A tryptophan sits in a loop of the energy transducer TonB from Gluconobacter japonicus, at a site that also takes in a strand, a hydrophobic patch and several basic residues. Here we compare variants of an antibody Fv directed at that site.

The target sequence: MACVCLMQVLGGFWYFHHQNDSRANRRASINWALTPAMKYPKNLLLRQVQDRVSLTCQVDPTGYAHGCHITDGRYMEFNQTALVFVEHAIFNPALQNGHPVKDDHYTLHINFRVK

The starting antibody: VH: EVQLVESGGGLVQPGGSLRLSCAASGFTLSDSQMNWVRQAPGKGLEWVGEIRHDFPETTTHYAESVKGRFTISRDDSKNSLYLQMNSLKTEDTAVYYCARVEFAVSGPGSNSLYLDPWGQGTTVTVSS VL: DIVMTQTPLSLSVTPGQPASISCKSSQSLLSNGRNNYFNWVLQKPGQSPQRLIYEASNRFSGVPDRFSGSGSGTDFTLKISRVEAEDVGVYYCMQLRELLTFGQGTKLEIK

Folding the sequences together gives this model.
């Protein structure tokens, strides 16, 4: 039992078991079960272009990202895809003493790889 | 080249302490979710714990078998991850690996999480 | 925690013959209706674990096409169509949908 990154999910029906530590402290993390998949831009996939994109956001106490911007990335299409993904991602919000709080600095690295 | 190198293993008596190091090169460790994984002699892989992006507060989780005895930390200036092991028991005898979590996209709707890279491991022996 | 159960735990194969390894998870790993955050890793003798299959069915670069993965949800299978001497080692399933957990491992040996 143990938590994972576990977890009160906003926008879904997720409860962290045992969580059940009402004093839990954690940073925001993506809820992979509920977050829509990121899609490889078709034209870049056909051309077998690869990149690693890095971005940062703020994550609010309801589990949604705001203020996202790219910190590293060479192709606009990958960068836009990453921003759309994270802006639609569902997060397990940060907790302070078991209460959802804002996470001012969430970072994500995305590897676009052919195979 | 992205690489992880563990060190600090050795022989220690039950009740003793050791600190393992995991040096990262080719990437910024503080931006990554990292794990410690161990393997007892002749046994399988066992998760030990994780550390997530540290700003402003580090988030760590531990396997029940080590909770309260082991502490994961990192030093950004050295791009290194540490495992402080206290109150060691003979069952903690294992090779200890560090590993980075990667998120990848590889085709329409193919999202994945996996461990890459793994370090080469460092051996801890706890015996009288 | 999500428990990963591998069968068999040991497998001895004549070179050129197929091998099959099963892994079952205690909870569904299917996420967003599509992705299974499920991997296979291989640990060759004397080496650290190395990546093999990601997202249940996709080979990492450099992995021979005789390796194939399948399955979704709770049931996953790794197949080797024609086992070679270099395939010996211990195969582990693992999941990252939640806190990392591994199967017990399957030791593959050549007869």
């Amino acid at each position: 039992m143990a938590c994972v990154c576990l977890m009160q999910v906003l926008g879904g029906f997720w409860y962290f078991h045992h969580q059940n530590d009402s004093r839990a402290n954690r940073r925001a993390s993506i809820n992979w079960a509920l977050t829509p998949a990121m899609k490889y831009p078709k034209n870049l996939l056909l051309r077998q272009v690869q990149d690693r994109v890095s971005l940062t956001c703020q994550v609010d106490p309801t589990g949604y990202a705001h203020g996202c911007h790219i910190t590293d990335g060479r192709y606009m299409e990958f960068n836009q895809t990453a921003l759309v993904f994270v802006e639609h991602a569902i997060f397990n919000p940060a907790l302070q003493n078991g209460h959802p709080v804002k996470d001012d600095h969430y970072t994500l690295h995305i590897n676009f790889r052919v195979k | 080249e992205v690489q992880l190198v563990e060190s600090g293993g050795g022989l220690v008596q039950p009740g003793g302490s050791l600190r393992l190091s995991c040096a990262a090169s080719g990437f910024t460790l503080s931006d990554s979710q990292m794990n410690w994984v161990r393997q007892a002699p002749g046994k399988g892989l066992e998760w030990v714990g994780e550390i997530r992006h540290d700003f402003p507060e580090t988030t760590t989780h531990y396997a029940e078998s080590v909770k309260g005895r082991f502490t994961i930390s990192r030093d950004d200036s050295k791009n290194s991850l540490y495992l402080q092991m206290n109150s060691l028991k003979t069952e903690d005898t294992a090779v200890y690996y560090c590993a980075r979590v990667e998120f990848a996209v590889s085709g329409p709707g193919s999202n994945s999480l996996y461990l890459d890279p793994w370090g080469q491991g460092t051996t801890v022996t706890v015996s009288s | 925690d999500i428990v990963m159960t591998q069968t068999p735990l040991s497998l001895s194969v004549t070179p050129g013959q197929p091998a099959s390894i099963s892994c079952k998870s205690s909870q569904s790993l299917l996420s967003n209706g599509r992705n299974n955050y499920f991997n296979w890793v291989l640990q060759k003798p004397g080496q650290s674990p190395q990546r093999l299959i990601y997202e249940a069915s996709n080979r990492f670069s450099g992995v021979p096409d005789r390796f194939s993965g399948s399955g979704s949800g709770t049931d996953f299978t790794l197949k080797i169509s024609r086992v070679e001497a270099e395939d010996v080692g211990v195969y582990y399933c693992m999941q990252l949908r939640e806190l990392l957990t591994f199967g017990q491992g399957t030791k593959l040996e050549i007869k």

Every structure and binding change here is computed, not observed in an experiment. Numbering runs sequentially along each chain. Each round modifies the working design, meaning the best so far, and is compared with it.

## Round 1: Heavy-chain 105

The binder bearing heavy-chain Val105Ile is predicted to fall far short of the starting design. This CDR-H3 valine nestles against target Met38, Tyr40 and Phe112, while its backbone pairs with target Asn111 and Arg113. The variant yields no reliable pose, but one extra carbon may be enough to crowd that pairing. Valine stays.

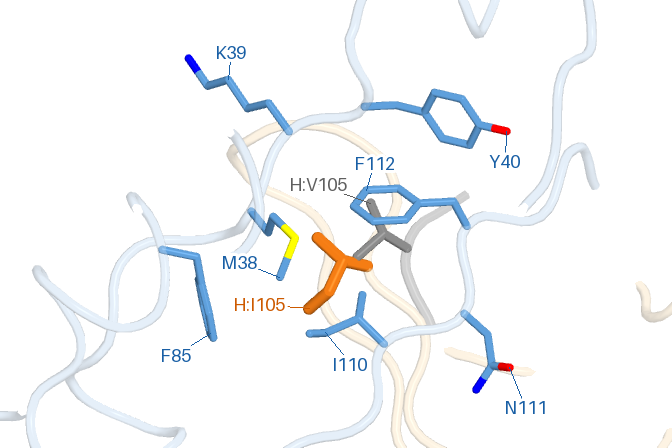
Heavy-chain Val105Ile on the earlier pose, with the old side chain gray, the new one orange, and target residues including Met38, Tyr40 and Phe112 blue. The close-ups each come from a single predicted structure, whose polar contacts are dashed; only those that persist from model to model count as bonds in the text.

## Round 2: Across both chains

Together, heavy-chain Glu50Met, Phe103Trp and Asn111Val and light-chain Glu98Val make predicted binding much weaker. Neither glutamate has a steady target contact. Heavy-chain Phe103, however, lies among target Trp32, Met38, Phe85 and Ile110, and heavy-chain Asn111 hydrogen-bonds to the target's Met38 backbone. An oversized ring or a lost hydrogen bond could be responsible, though the variant cannot be placed confidently. The set is dropped.

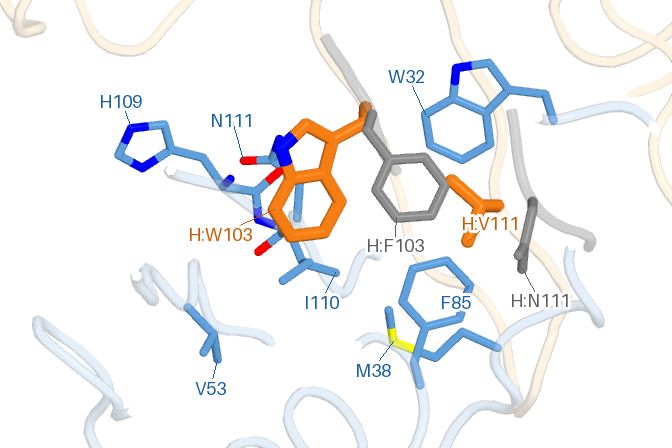
Heavy-chain Phe103Trp and Asn111Val on the earlier pose, near target Trp32, Met38, Phe85 and Ile110.

## Round 3: Heavy-chain 55

When introduced into CDR-H2, heavy-chain Phe55Tyr improves modelled binding. Phenylalanine offers a backbone hydrogen bond to target Arg27, whereas tyrosine rests against target Arg27 and His105. The pose also shifts, and light-chain Arg97 meets target Ala33, so the gain may owe more to repositioning than to tyrosine's own contacts. This becomes the working design.

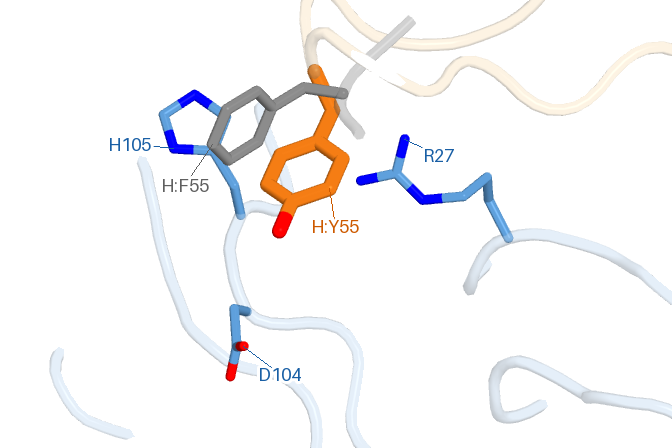
Heavy-chain Phe55Tyr beside target Arg27, Asp104 and His105.

## Round 4: Heavy-chain 58

The binder is modified through heavy-chain Thr58Val, and its predicted affinity holds steady. Threonine only grazes target Arg27, and valine makes no lasting contact, suggesting the hydroxyl contributes little here. Threonine is kept.

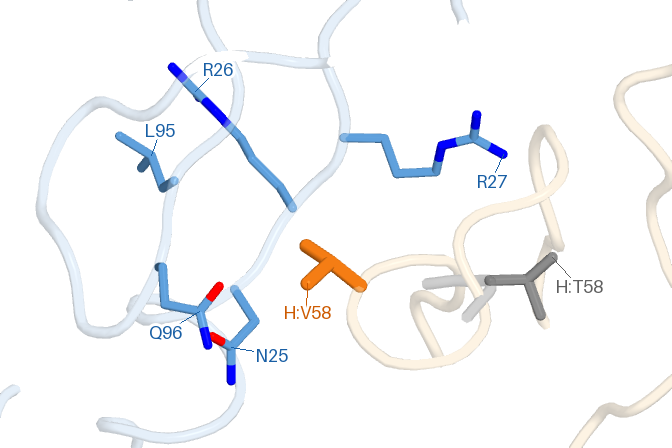
Heavy-chain Thr58Val near target Asn25, Arg26 and Arg27, with the old binder laid onto the new pose.

## Round 5: Heavy-chain 106

For the heavy-chain Ser106Arg variant, computed affinity improves. Serine just brushes target Tyr40, Arg113 and Lys115. Arginine lies along the latter two and hydrogen-bonds to the Lys115 backbone, so its reach may offset the like charges.

Elsewhere, target Arg113 loses a hydrogen bond from heavy-chain Tyr114 but escapes the positive charge of light-chain Arg51, while light-chain Arg34 approaches target Lys39. The substitution is carried forward.

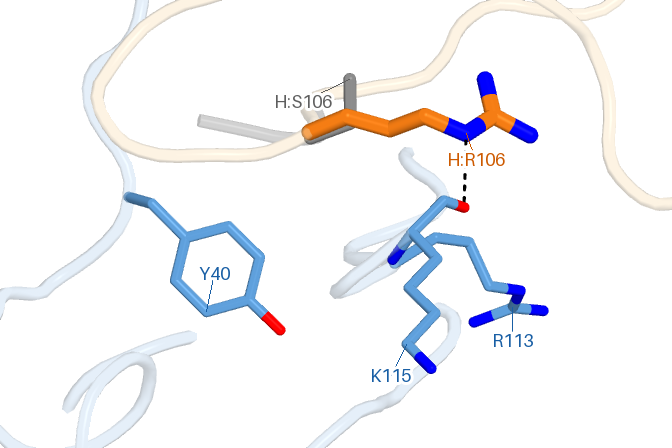
Heavy-chain Ser106Arg with target Tyr40, Arg113 and Lys115.

## Round 6: Heavy-chain 113

For this binder, heavy-chain Leu113Val greatly hinders predicted binding. Leucine leans on target Trp32, the loop tryptophan. No dependable pose emerges with valine, whose shorter side chain may cover the ring poorly. Leucine remains.

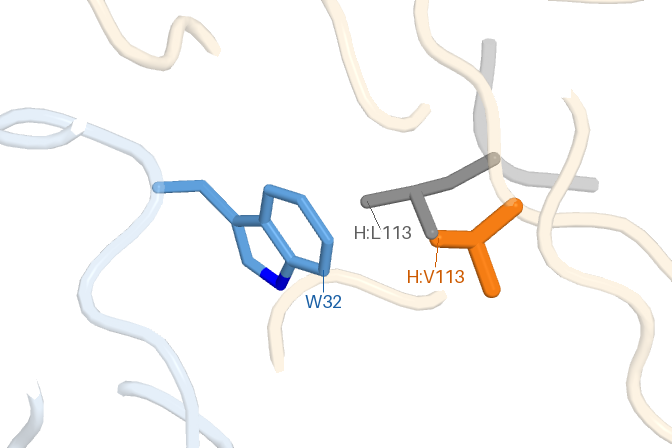
Heavy-chain Leu113Val next to target Trp32.

## Round 7: Heavy-chain 103

The binder bearing heavy-chain Phe103Gly is predicted to underperform the working design by a wide margin. Glycine has no side chain to fill the space among target Trp32, Met38, Phe85 and Ile110, and its flexibility may loosen the backbone pairing with target Asn111. The variant's pose is unresolved, and phenylalanine stays.

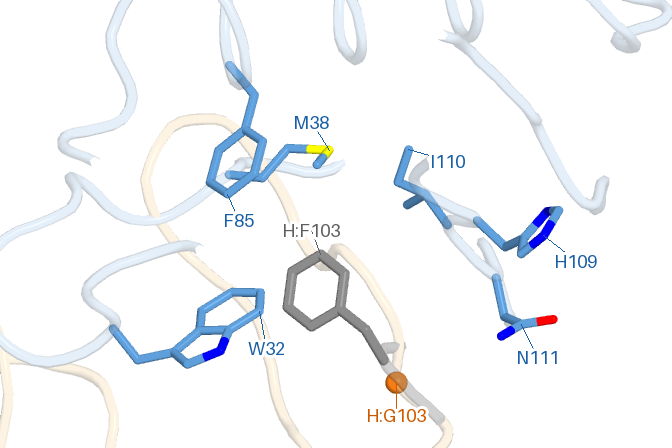
Heavy-chain Phe103Gly on the earlier pose, among target Trp32, Met38, Phe85 and Ile110.

## Round 8: Light-chain 32

Light-chain Asn32Trp makes modelled binding weaker. The CDR-L1 asparagine hydrogen-bonds to the backbone of target Thr35 and touches target Pro36 and Ala37. Tryptophan keeps a backbone pairing with target Ala33 and lies against target Leu34 and Pro36, but loses the Thr35 bond. Heavy-chain Arg106 also loses its bond to target Lys115. The added bulk apparently cannot repay these losses, and asparagine is retained.

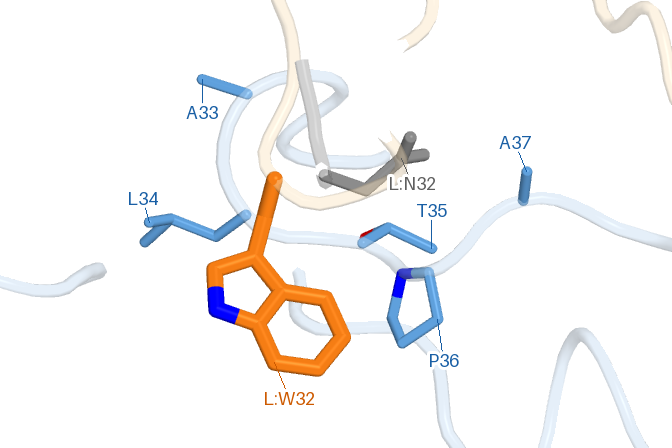
Light-chain Asn32Trp along target residues Ala33 to Ala37.

## Round 9: Heavy-chain loops and CDR-L1

Introduced together, heavy-chain Asp54Gln and Phe103Arg and light-chain Asn32Phe and Tyr37Phe severely impair predicted binding. Beforehand, heavy-chain Asp54 skims target His105 and light-chain Tyr37 touches target Trp32. The set puts a charge at the hydrophobic spot held by heavy-chain Phe103 and removes the amide that bonds to target Thr35. Both are plausible costs, but there is no trustworthy pose and no substitution is isolated. None is kept.

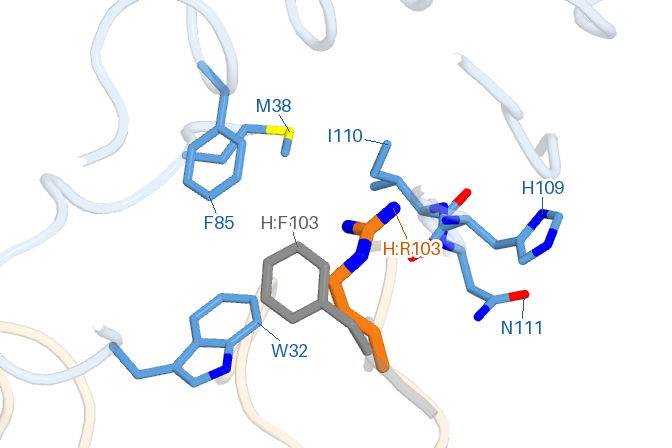
Heavy-chain Phe103Arg on the earlier pose, facing target Trp32, Met38, Phe85 and Ile110.

## Round 10: Heavy-chain 55 again

With heavy-chain Tyr55Thr, the binder's expected affinity holds steady. Tyrosine by now makes only glancing contact with target Arg27, and threonine hydrogen-bonds to it instead. An aromatic ring seems dispensable here, although the working design keeps tyrosine.

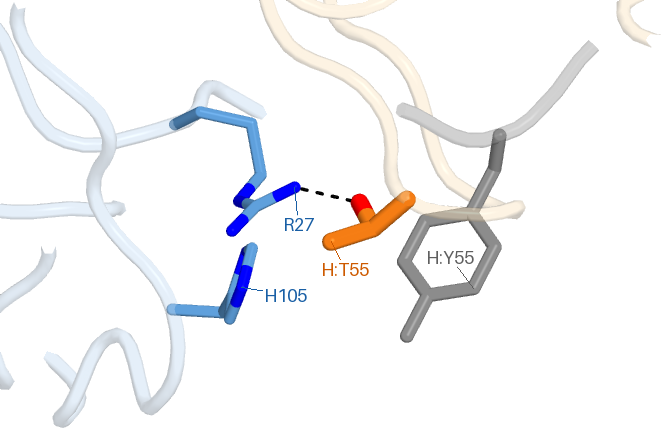
Heavy-chain Tyr55Thr beside target Arg27 and His105.

## Round 11: Heavy-chain 102

For the heavy-chain Glu102Thr variant, predicted affinity declines sharply. Glutamate forms a salt bridge with target Arg52 and a hydrogen bond with target Asn111. The variant has no reliable pose, but short, neutral threonine would presumably leave Arg52 facing heavy-chain Arg100 without that balancing charge. Glutamate stays.

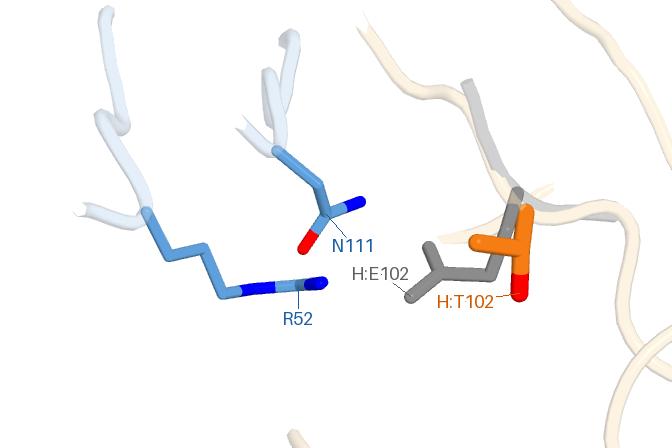
Heavy-chain Glu102Thr on the earlier pose, with target Arg52 and Asn111.

## Round 12: CDR-H2, CDR-H3 and CDR-L1

Combining heavy-chain His53Glu, Asp54Lys and Val105Thr with light-chain Ser31Leu strongly hinders computed binding. In the working design, heavy-chain His53 touches target Arg27, heavy-chain Asp54 grazes target His105, and light-chain Ser31 meets target Ala33. Threonine would bring a hydroxyl into the valine's greasy niche by target Met38, Tyr40 and Phe112. That is only one possible cause, since the substitutions come together and the pose is uncertain. The set is discarded.

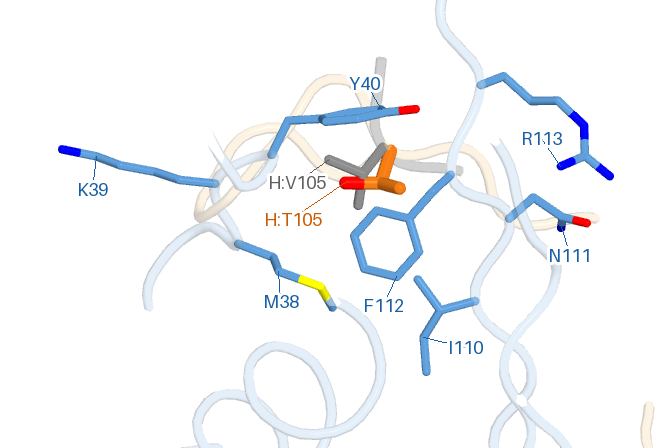
Heavy-chain Val105Thr on the earlier pose, near target Met38, Tyr40 and Phe112.

## Round 13: A pair on each chain

The binder bearing heavy-chain Tyr55Asp and Arg106Ser and light-chain Phe60Ala and Arg97Leu is predicted to outperform the working design. Light-chain Leu97 keeps arginine's contact with target Ala33 and adds target Trp32, a natural partner for a nonpolar side chain. The restored heavy-chain Ser106 still touches target Lys115, but bonds to the backbone of target Arg113 instead. Heavy-chain position 55 remains at the fringe of target Arg27, and light-chain position 60 has no steady contact either way.

Heavy-chain Gly107 also gains a backbone pairing with target Val114, and heavy-chain Thr58 reaches target Asn25. Better tryptophan coverage and longer pairing may explain the gain, but no single substitution can claim it. All are carried forward.

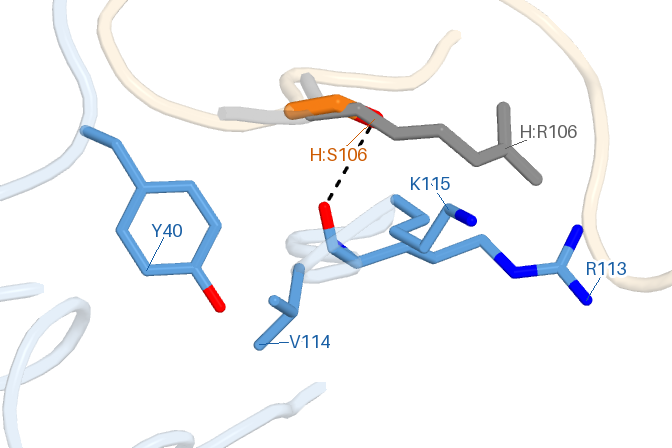
Heavy-chain Arg106Ser with target Tyr40, Arg113, Val114 and Lys115.

## Round 14: Heavy-chain 32

Heavy-chain Ser32Thr makes predicted binding essentially no different. Serine has no stable contact, while threonine brushes target Arg52 and His109. Heavy-chain Asp31 gains a hydrogen bond to that histidine, but heavy-chain Asp54 and Asp116 lose salt bridges to target Arg27 and Arg113, respectively. These changes may roughly cancel, and serine stays.

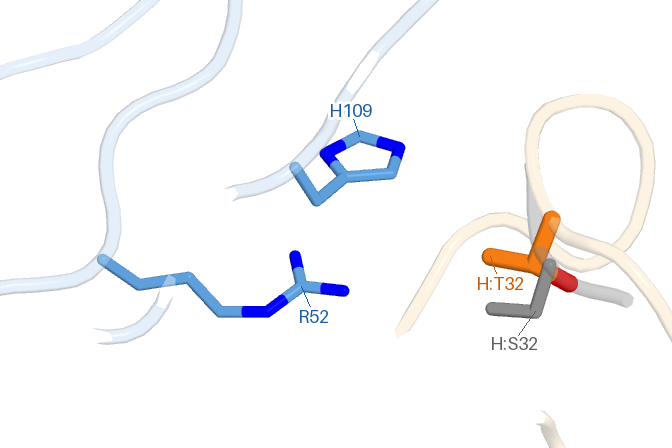
Heavy-chain Ser32Thr near target Arg52 and His109.

## What this target wants

The best design comes from round 13 and is predicted to bind far better than the start. Its net substitutions are heavy-chain Phe55Asp and light-chain Phe60Ala and Arg97Leu.

Its sequence: VH: EVQLVESGGGLVQPGGSLRLSCAASGFTLSDSQMNWVRQAPGKGLEWVGEIRHDDPETTTHYAESVKGRFTISRDDSKNSLYLQMNSLKTEDTAVYYCARVEFAVSGPGSNSLYLDPWGQGTTVTVSS VL: DIVMTQTPLSLSVTPGQPASISCKSSQSLLSNGRNNYFNWVLQKPGQSPQRLIYEASNRASGVPDRFSGSGSGTDFTLKISRVEAEDVGVYYCMQLLELLTFGQGTKLEIK

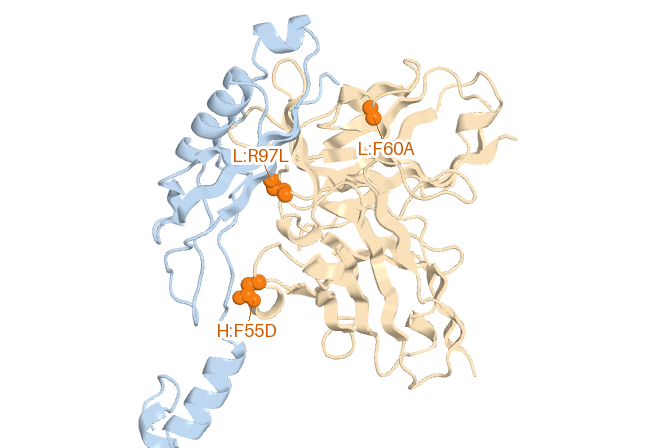
The final complex, with the target pale blue, the binder pale orange, and side chains that differ from the start as orange spheres.

The predictions favor a CDR-H3 that pairs its backbone with target Asn111, Arg113 and Val114. On the heavy chain, they want glutamate at 102 for target Arg52, phenylalanine at 103 and a compact valine at 105 for the hydrophobic patch, and leucine at 113 against target Trp32. On the light chain, they prefer asparagine to tryptophan at 32, and leucine at 97 may help, though it is tested only in combination.

Heavy-chain positions 32, 55 and 58 look more forgiving. The changes to avoid, by these predictions, are removing the charge at heavy-chain 102 and resizing the hydrophobic side chains at heavy-chain 103, 105 and 113, where even one carbon can matter.